# Minibinder variants against ribosome-associated translation inhibitor RaiA

Target, RaiA from the PVC group: MYTSKRINSASSYLNGIETGSYIPVEVQFRHMPESKRVQWLVEQMMERFDKFPIGGAKAHVVVEATHRRGKEGLFQVRIKLSVPGERLYVAHSSEKTGMHDGVYSAVADVFDSIEKQLLKRHGRHVRRRLQKAEVAA

Starting minibinder: GPTLDELVDQAEQAVRDRDRDGLRRVVDEMISRWEEAKDDPERAEQVRQAIFKIFFRGAAALEDASEEDEEAHFAIMNRLAAALR

In silico complex, binder last:
Amino acid sequence: MYTSKRINSASSYLNGIETGSYIPVEVQFRHMPESKRVQWLVEQMMERFDKFPIGGAKAHVVVEATHRRGKEGLFQVRIKLSVPGERLYVAHSSEKTGMHDGVYSAVADVFDSIEKQLLKRHGRHVRRRLQKAEVAA
Amino acid sequence: GPTLDELVDQAEQAVRDRDRDGLRRVVDEMISRWEEAKDDPERAEQVRQAIFKIFFRGAAALEDASEEDEEAHFAIMNRLAAALR
């Protein structure tokens, strides 16, 4: 069993209340300073994967400054999602301009891609689990 | 009432304006929408996607915010994150 840097809390920076997904994620920043905002956002986005039957999964997200173009810069995001008994799920964004809007767009793109891949592999399970929740309600 | 896309836009604008009350009202409405939708898989997914857009847009809109404003607005957005559980 792996423990992430962040045990049961998405961020103590914000309020000390536990938030976010139980799938551990490690965020790495390359050629750029760390961003608590980007880390927080990634941690919230992990919650999108909780509906899939991927117990024991863990994620590694790399946010990288790939080229300098004056003030804005170019950025790329990559994600690897390791699921026991399955091949790695991998996605990368195109290069995006700007530390703020560009990086956030890149994060959204890679999470969308991983979710799409998970739906291809686990779509029947997700539908069955949602149907069970409707009946129980 | 406003569409989910309109609520996302309102949340982003409230954060840009440092309007804590405005953000709080949108978050309260989104929580209500989530509670109403969570038993309908298709509607629940639409609401979840709107909530994630608020997180993305809200975090981006806090550029150059004071520490006090940043903390206050993230605290409000964390109420919405907690509701998703």

All structures here are computed, and every effect on binding is a prediction rather than a measurement.

## Round 1: Ala83Val

Ala83, in helix 4 of the binder, has no steady contact with the target. Predicted binding after Ala83Val is reduced relative to the starting design. The variant cannot be placed on the target with confidence. Valine suits a helix less well than alanine, which may matter, but the contacts offer no explanation.

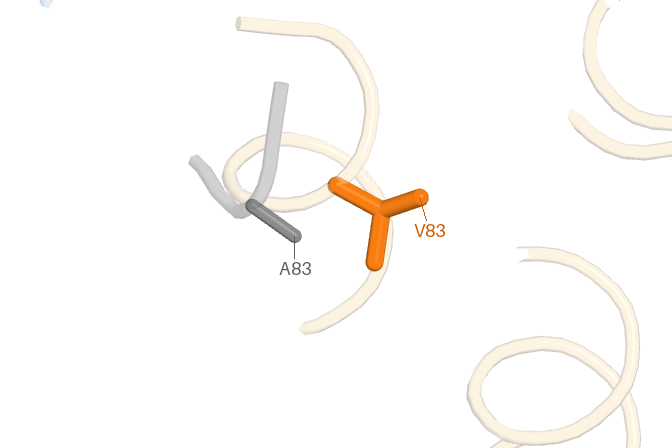
Ala83Val, with the old side chain gray and the new one orange; target residues, blue in close-ups, are too distant to appear here. Here and below, any dashes link polar atoms that lie close in one sampled model; the description keeps to bonds found in a majority of the models.

## Round 2: Arg85Ser

Arg85, in the loop that ends the binder, rests against target Thr19. Binding after Arg85Ser is predicted to be weaker. No reliable binding arrangement emerges, perhaps because serine lacks the reach and positive charge of arginine.

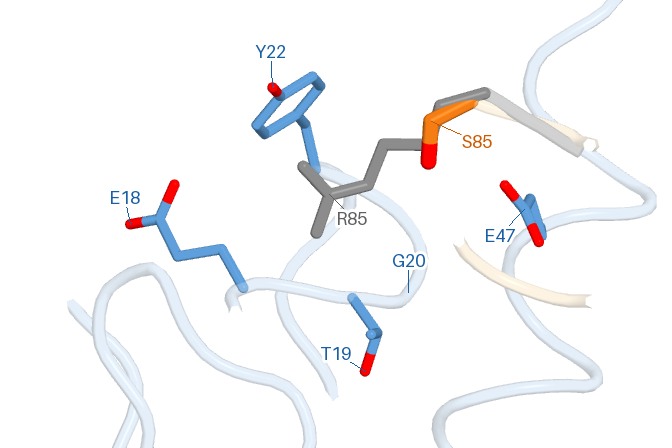
Arg85Ser, overlaid on the earlier design's pose, with target Glu18, Thr19, Gly20, Tyr22 and Glu47.

## Round 3: Ala59Trp

Ala59, in binder helix 3, only grazes target Arg37 and Tyr104. For Ala59Trp, computed binding to the target is lower. The binder's placement becomes uncertain, and a plausible reason is that the bulky indole ring does not fit where a methyl group sat.

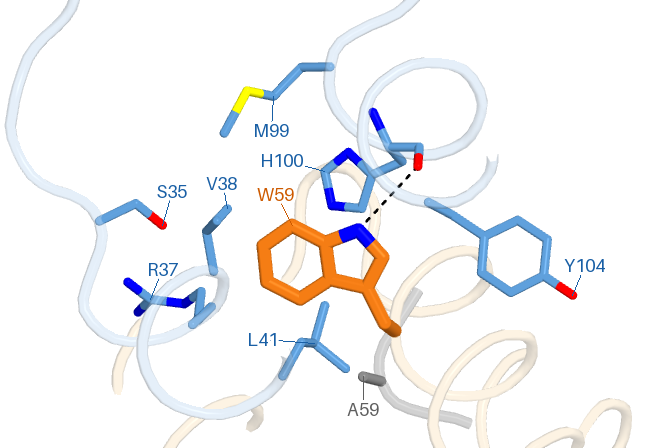
Ala59Trp among target residues including Arg37, Leu41, His100 and Tyr104.

## Round 4: Glu45Arg

Glu45, in binder helix 3, has no consistent partner on the target in the starting design. The modelled grip of the Glu45Arg variant loosens. It has no dependable pose from which to read contacts, though the reversed charge could be unwelcome near target Lys51.

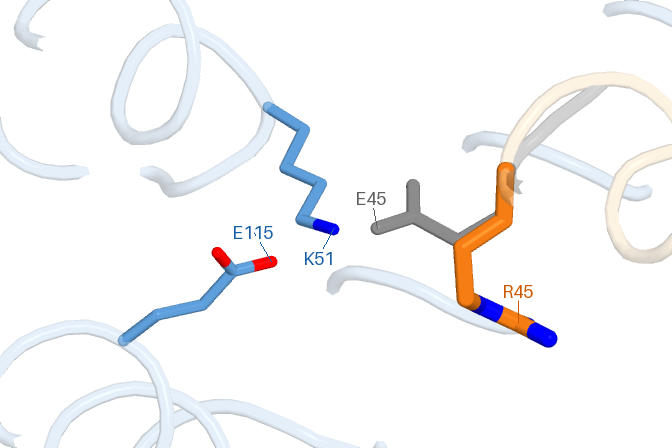
Glu45Arg, overlaid on the earlier design's pose, with target Lys51 and Glu115.

## Round 5: Arg85Val

This mutation puts a small hydrophobic residue in place of binder Arg85, which lies against target Thr19. Predicted binding after Arg85Val is reduced. As with serine, the complex is poorly defined, suggesting that a short side chain, polar or not, cannot stand in for arginine.

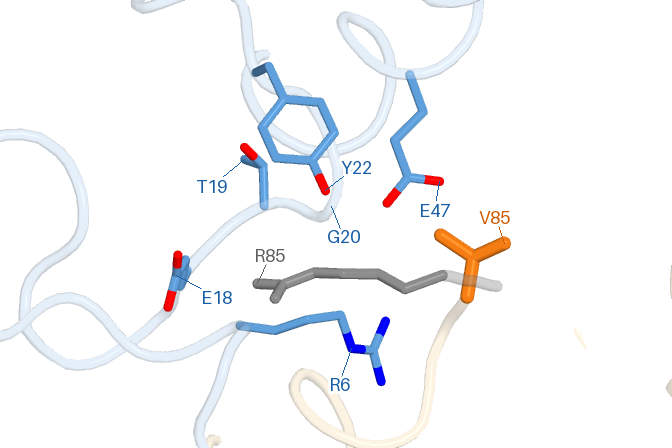
Arg85Val with target residues including Arg6, Glu18, Thr19 and Glu47.

## Round 6: Glu70His

Glu70, in binder helix 4, forms a salt bridge with target Arg37. Binding after Glu70His is expected to be weaker, so the starting design remains the best design so far. The variant finds no convincing position on the target, probably because histidine cannot supply the negative charge that pairs with Arg37.

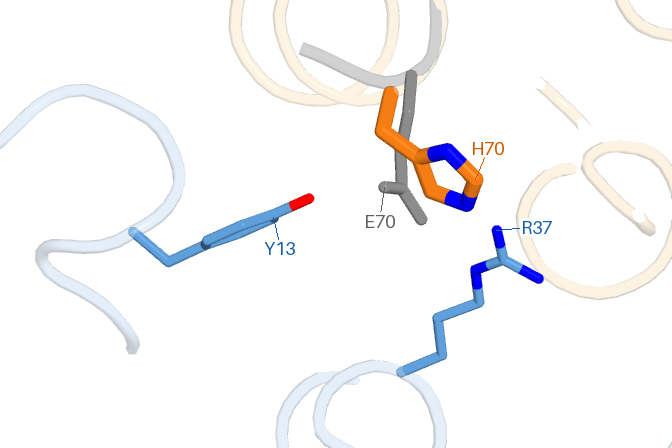
Glu70His, overlaid on the earlier design's pose, with target Tyr13 and Arg37.

## Round 7: Phe74Ile

Phe74, in binder helix 4, presses against target Leu14, Arg37 and Trp40. For Phe74Ile, predicted binding is much higher, and the mutation is carried forward.

Ile74 keeps only the contact with Trp40, and the binder shifts on the target. In helix 3, binder Phe52 now also reaches target Glu47, and binder Phe55 reaches target Met45. The smaller, still hydrophobic side chain may let helix 3 settle more favorably, in which case much of the benefit arises away from the mutation.

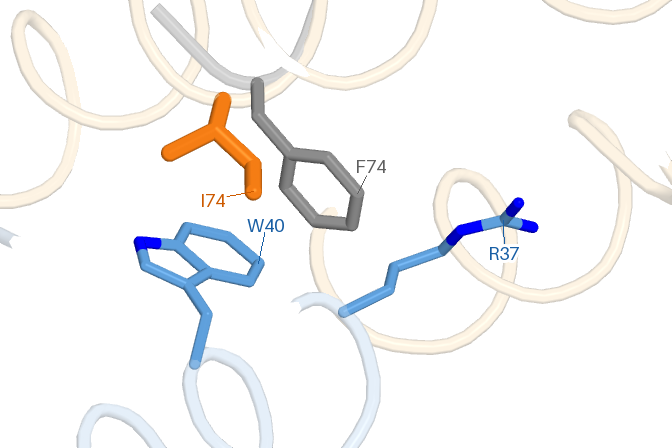
Phe74Ile, with the old binder superimposed on the new pose, beside target Arg37 and Trp40.

## Round 8: Phe52Asp

In the best design so far, now the Phe74Ile variant, Phe52 of helix 3 lies across target Met45, Glu47 and Arg48. With Phe52Asp added, the predicted grip loosens sharply.

Asp52 forms a salt bridge with Arg48, but the pose shifts, separating binder Phe55 from target Met45 and binder Ala60 from target Tyr104. A charge pair apparently cannot replace a ring that covers methionine and the nonpolar stems of charged side chains.

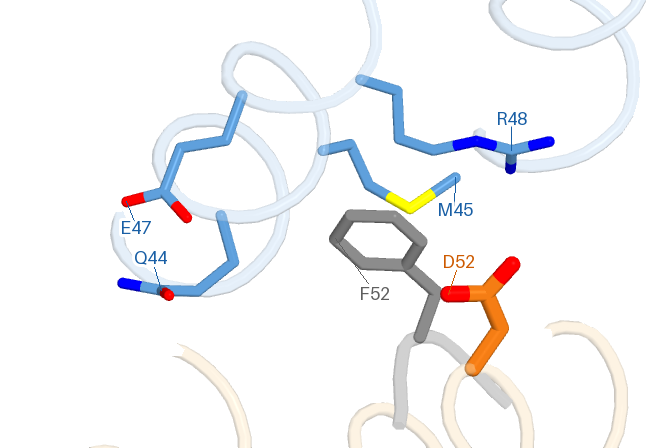
Phe52Asp with target Gln44, Met45, Glu47 and Arg48.

## Round 9: Leu62Phe

Leu62, in binder helix 3, leans on target Arg37. Computed binding after Leu62Phe is greatly reduced. The variant has no trustworthy placement. Both residues are hydrophobic, so the likelier problem is the size and shape of the rigid ring.

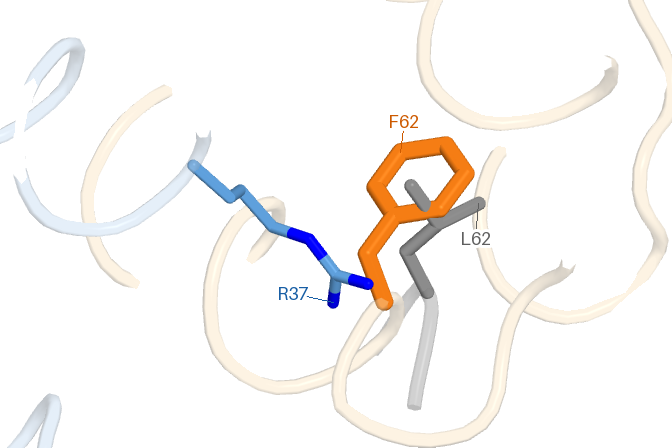
Leu62Phe, overlaid on the earlier design's pose, with target Arg37.

## Round 10: Arg85Gln

In the best design so far, the backbone of binder Arg85 makes a hydrogen bond to target Ser11. Binding after Arg85Gln is predicted to be weaker. Gln85 instead forms a hydrogen bond with target Glu47. Serine, valine and glutamine all remove a positive charge, which may be useful near this acidic residue.

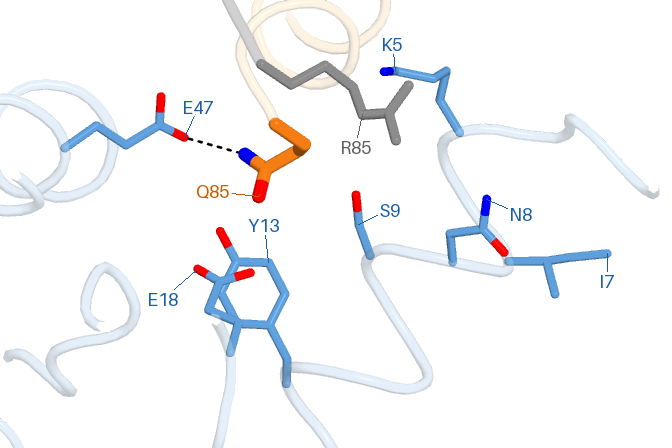
Arg85Gln with target residues including Lys5, Tyr13, Glu18 and Glu47.

## Round 11: Leu84Val

Leu84, in binder helix 4, makes no lasting contact with the target. For Leu84Val, modelled binding is much lower. Val84 makes none either, while binder Glu71 and Ile74 pick up contacts with target Tyr13. These changes do not explain the loss; the shorter, beta-branched valine may support the binder's own fold less well.

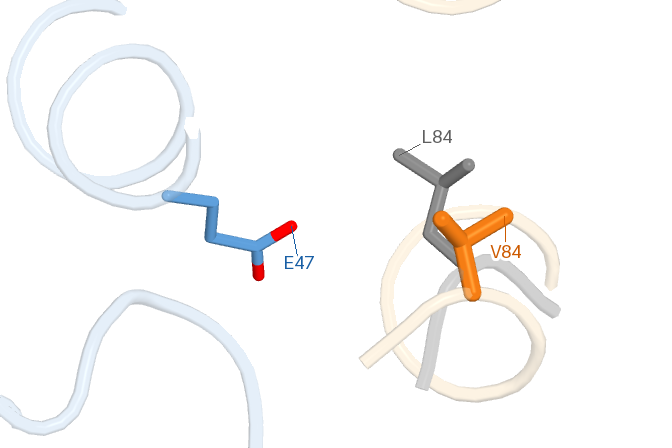
Leu84Val with target Glu47.

## Round 12: Glu67His

Glu67, in binder helix 4, forms a salt bridge with target Lys36. The computed grip of the Glu67His variant loosens markedly. His67 has no steady target partner, the binder moves, and its Phe55 loses touch with target Met45. The charge pair may help hold the binder in an orientation that suits helix 3.

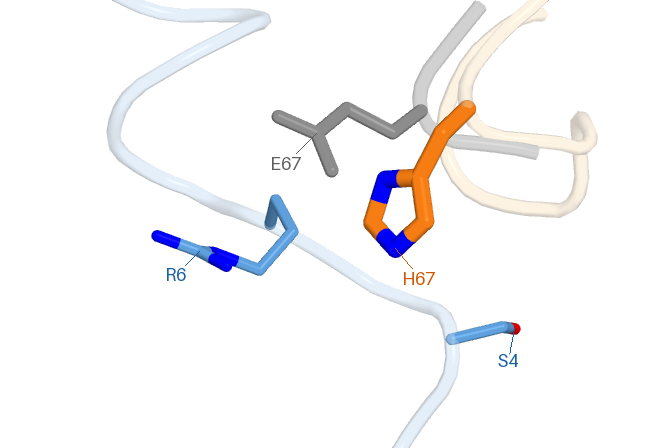
Glu67His, with the old binder superimposed on the new pose, beside target Ser4 and Arg6.

## Round 13: Phe55Ile

Phe55, in binder helix 3, sits against target Trp40, Gln44 and Met45. Predicted binding after Phe55Ile is greatly reduced.

Ile55 touches the same residues. Hydrogen bonds even appear from the backbone of binder Leu62 to target Arg37, and from binder Arg85 to the backbone of target Gly20. The contacts alone therefore do not account for the result, but a broad aromatic face may fill this site better than isoleucine.

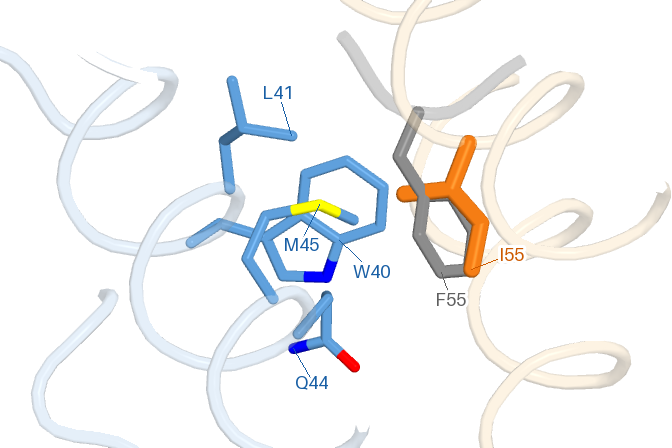
Phe55Ile with target Trp40, Leu41, Gln44 and Met45.

## Round 14: Pro41Ile

Pro41, early in binder helix 3, touches target Leu130. Binding after Pro41Ile is expected to be weaker. Ile41 keeps that contact, while binder Ala59 meets target Trp40 and binder Glu63 gains a hydrogen bond to target His100. The cause may lie within the binder, since proline often suits the first turn of a helix.

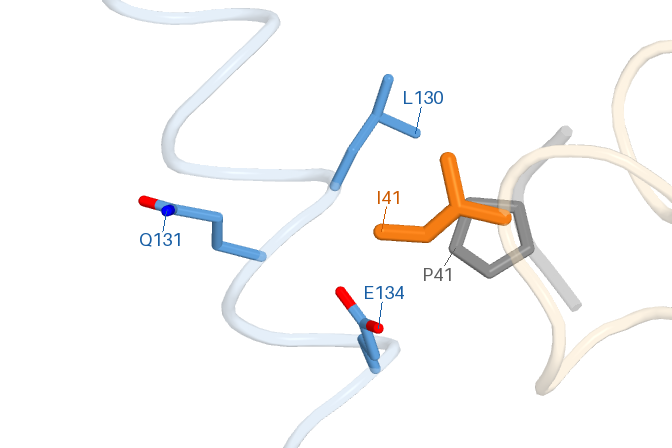
Pro41Ile with target Leu130, Gln131 and Glu134.

## Round 15: Phe56Val

Phe56, in binder helix 3, contacts target Leu41 and Ala108. For Phe56Val, predicted binding is higher, and the mutation joins Phe74Ile in the best design so far.

Val56 keeps those partners and adds target Met45 and Tyr104. Binder Glu63 gains a salt bridge with target Arg37 and a hydrogen bond to Tyr104. In exchange, binder Phe55 leaves Met45, and Arg37 loses its contact with binder Leu62 and its hydrogen bond to the backbone of binder Ala59. The compact valine probably nests better in this hydrophobic patch.

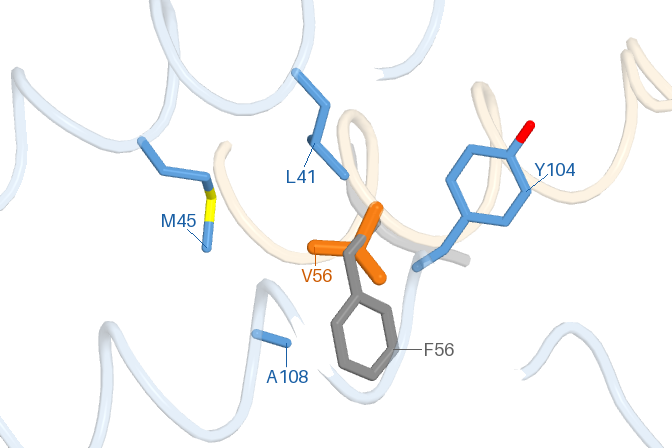
Phe56Val with target Leu41, Met45, Tyr104 and Ala108.

## Round 16: Arg24Glu

Arg24, in binder helix 2, has no stable contact with the target. The predicted grip of the Arg24Glu variant neither tightens nor loosens appreciably, and the mutation is not kept. Glu24 also lacks a target partner, although the backbone of binder Leu62 gains a hydrogen bond to target Arg37. This position seems too remote for its charge to matter much.

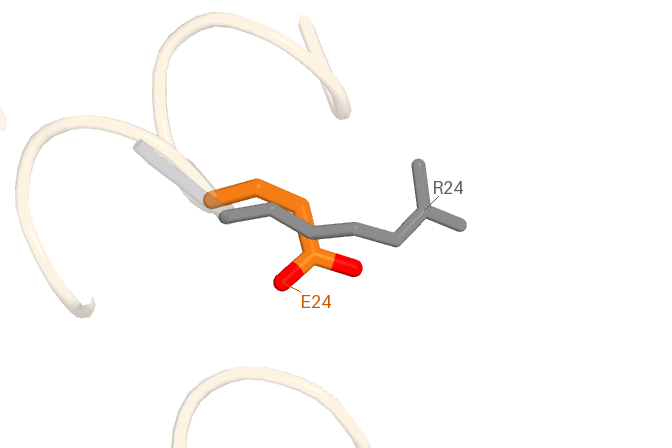
Arg24Glu, with no target residue near enough to be drawn.

## The design with Phe74Ile and Phe56Val

The best design overall carries Phe74Ile and Phe56Val, and its predicted binding is far better than that of the starting design.

Final sequence: GPTLDELVDQAEQAVRDRDRDGLRRVVDEMISRWEEAKDDPERAEQVRQAIFKIFVRGAAALEDASEEDEEAHIAIMNRLAAALR

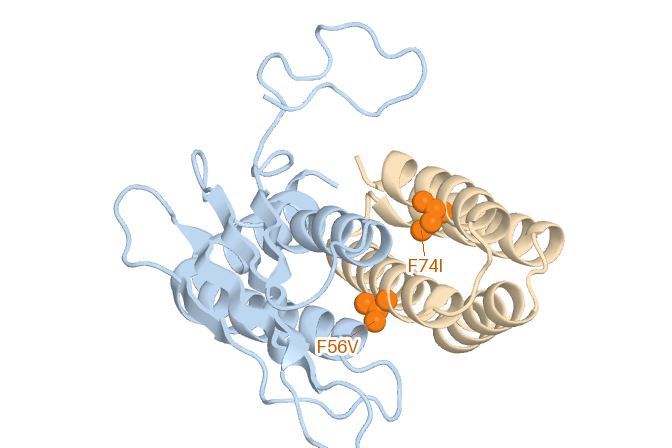
The whole final complex, with the target pale blue, the binder pale orange and the side chains changed by Phe74Ile and Phe56Val as orange spheres.

## What this target wants from a binder

The predictions favor a hydrophobic face on binder helix 3, supported by helix 4, against target Trp40, Leu41, Met45 and Tyr104. In the confidently modelled final interface, binder positions 52 and 55 are aromatic, 56 is a compact valine, 59 is a small alanine, and Ile74 joins Met77 and Asn78 at target Trp40. Size has to be judged site by site: a smaller branched residue in place of phenylalanine improves predicted binding at 56 and 74 but greatly weakens it at 55.

Around this core, the predictions favor complementary charges. Binder Glu63 and Glu70 pair with target Arg37, binder Glu45 with target Lys51, and binder Arg85 with target Glu47. Glutamate is also preferred to histidine at binder position 67.

On the binder, the predictions argue against large rings at 59 or 62, aspartate at 52, and removing or reversing the charges at 45, 67, 70 or 85. They also favor keeping Pro41 and avoiding valine at 83 and 84, even though those last two positions have no steady contact with the target.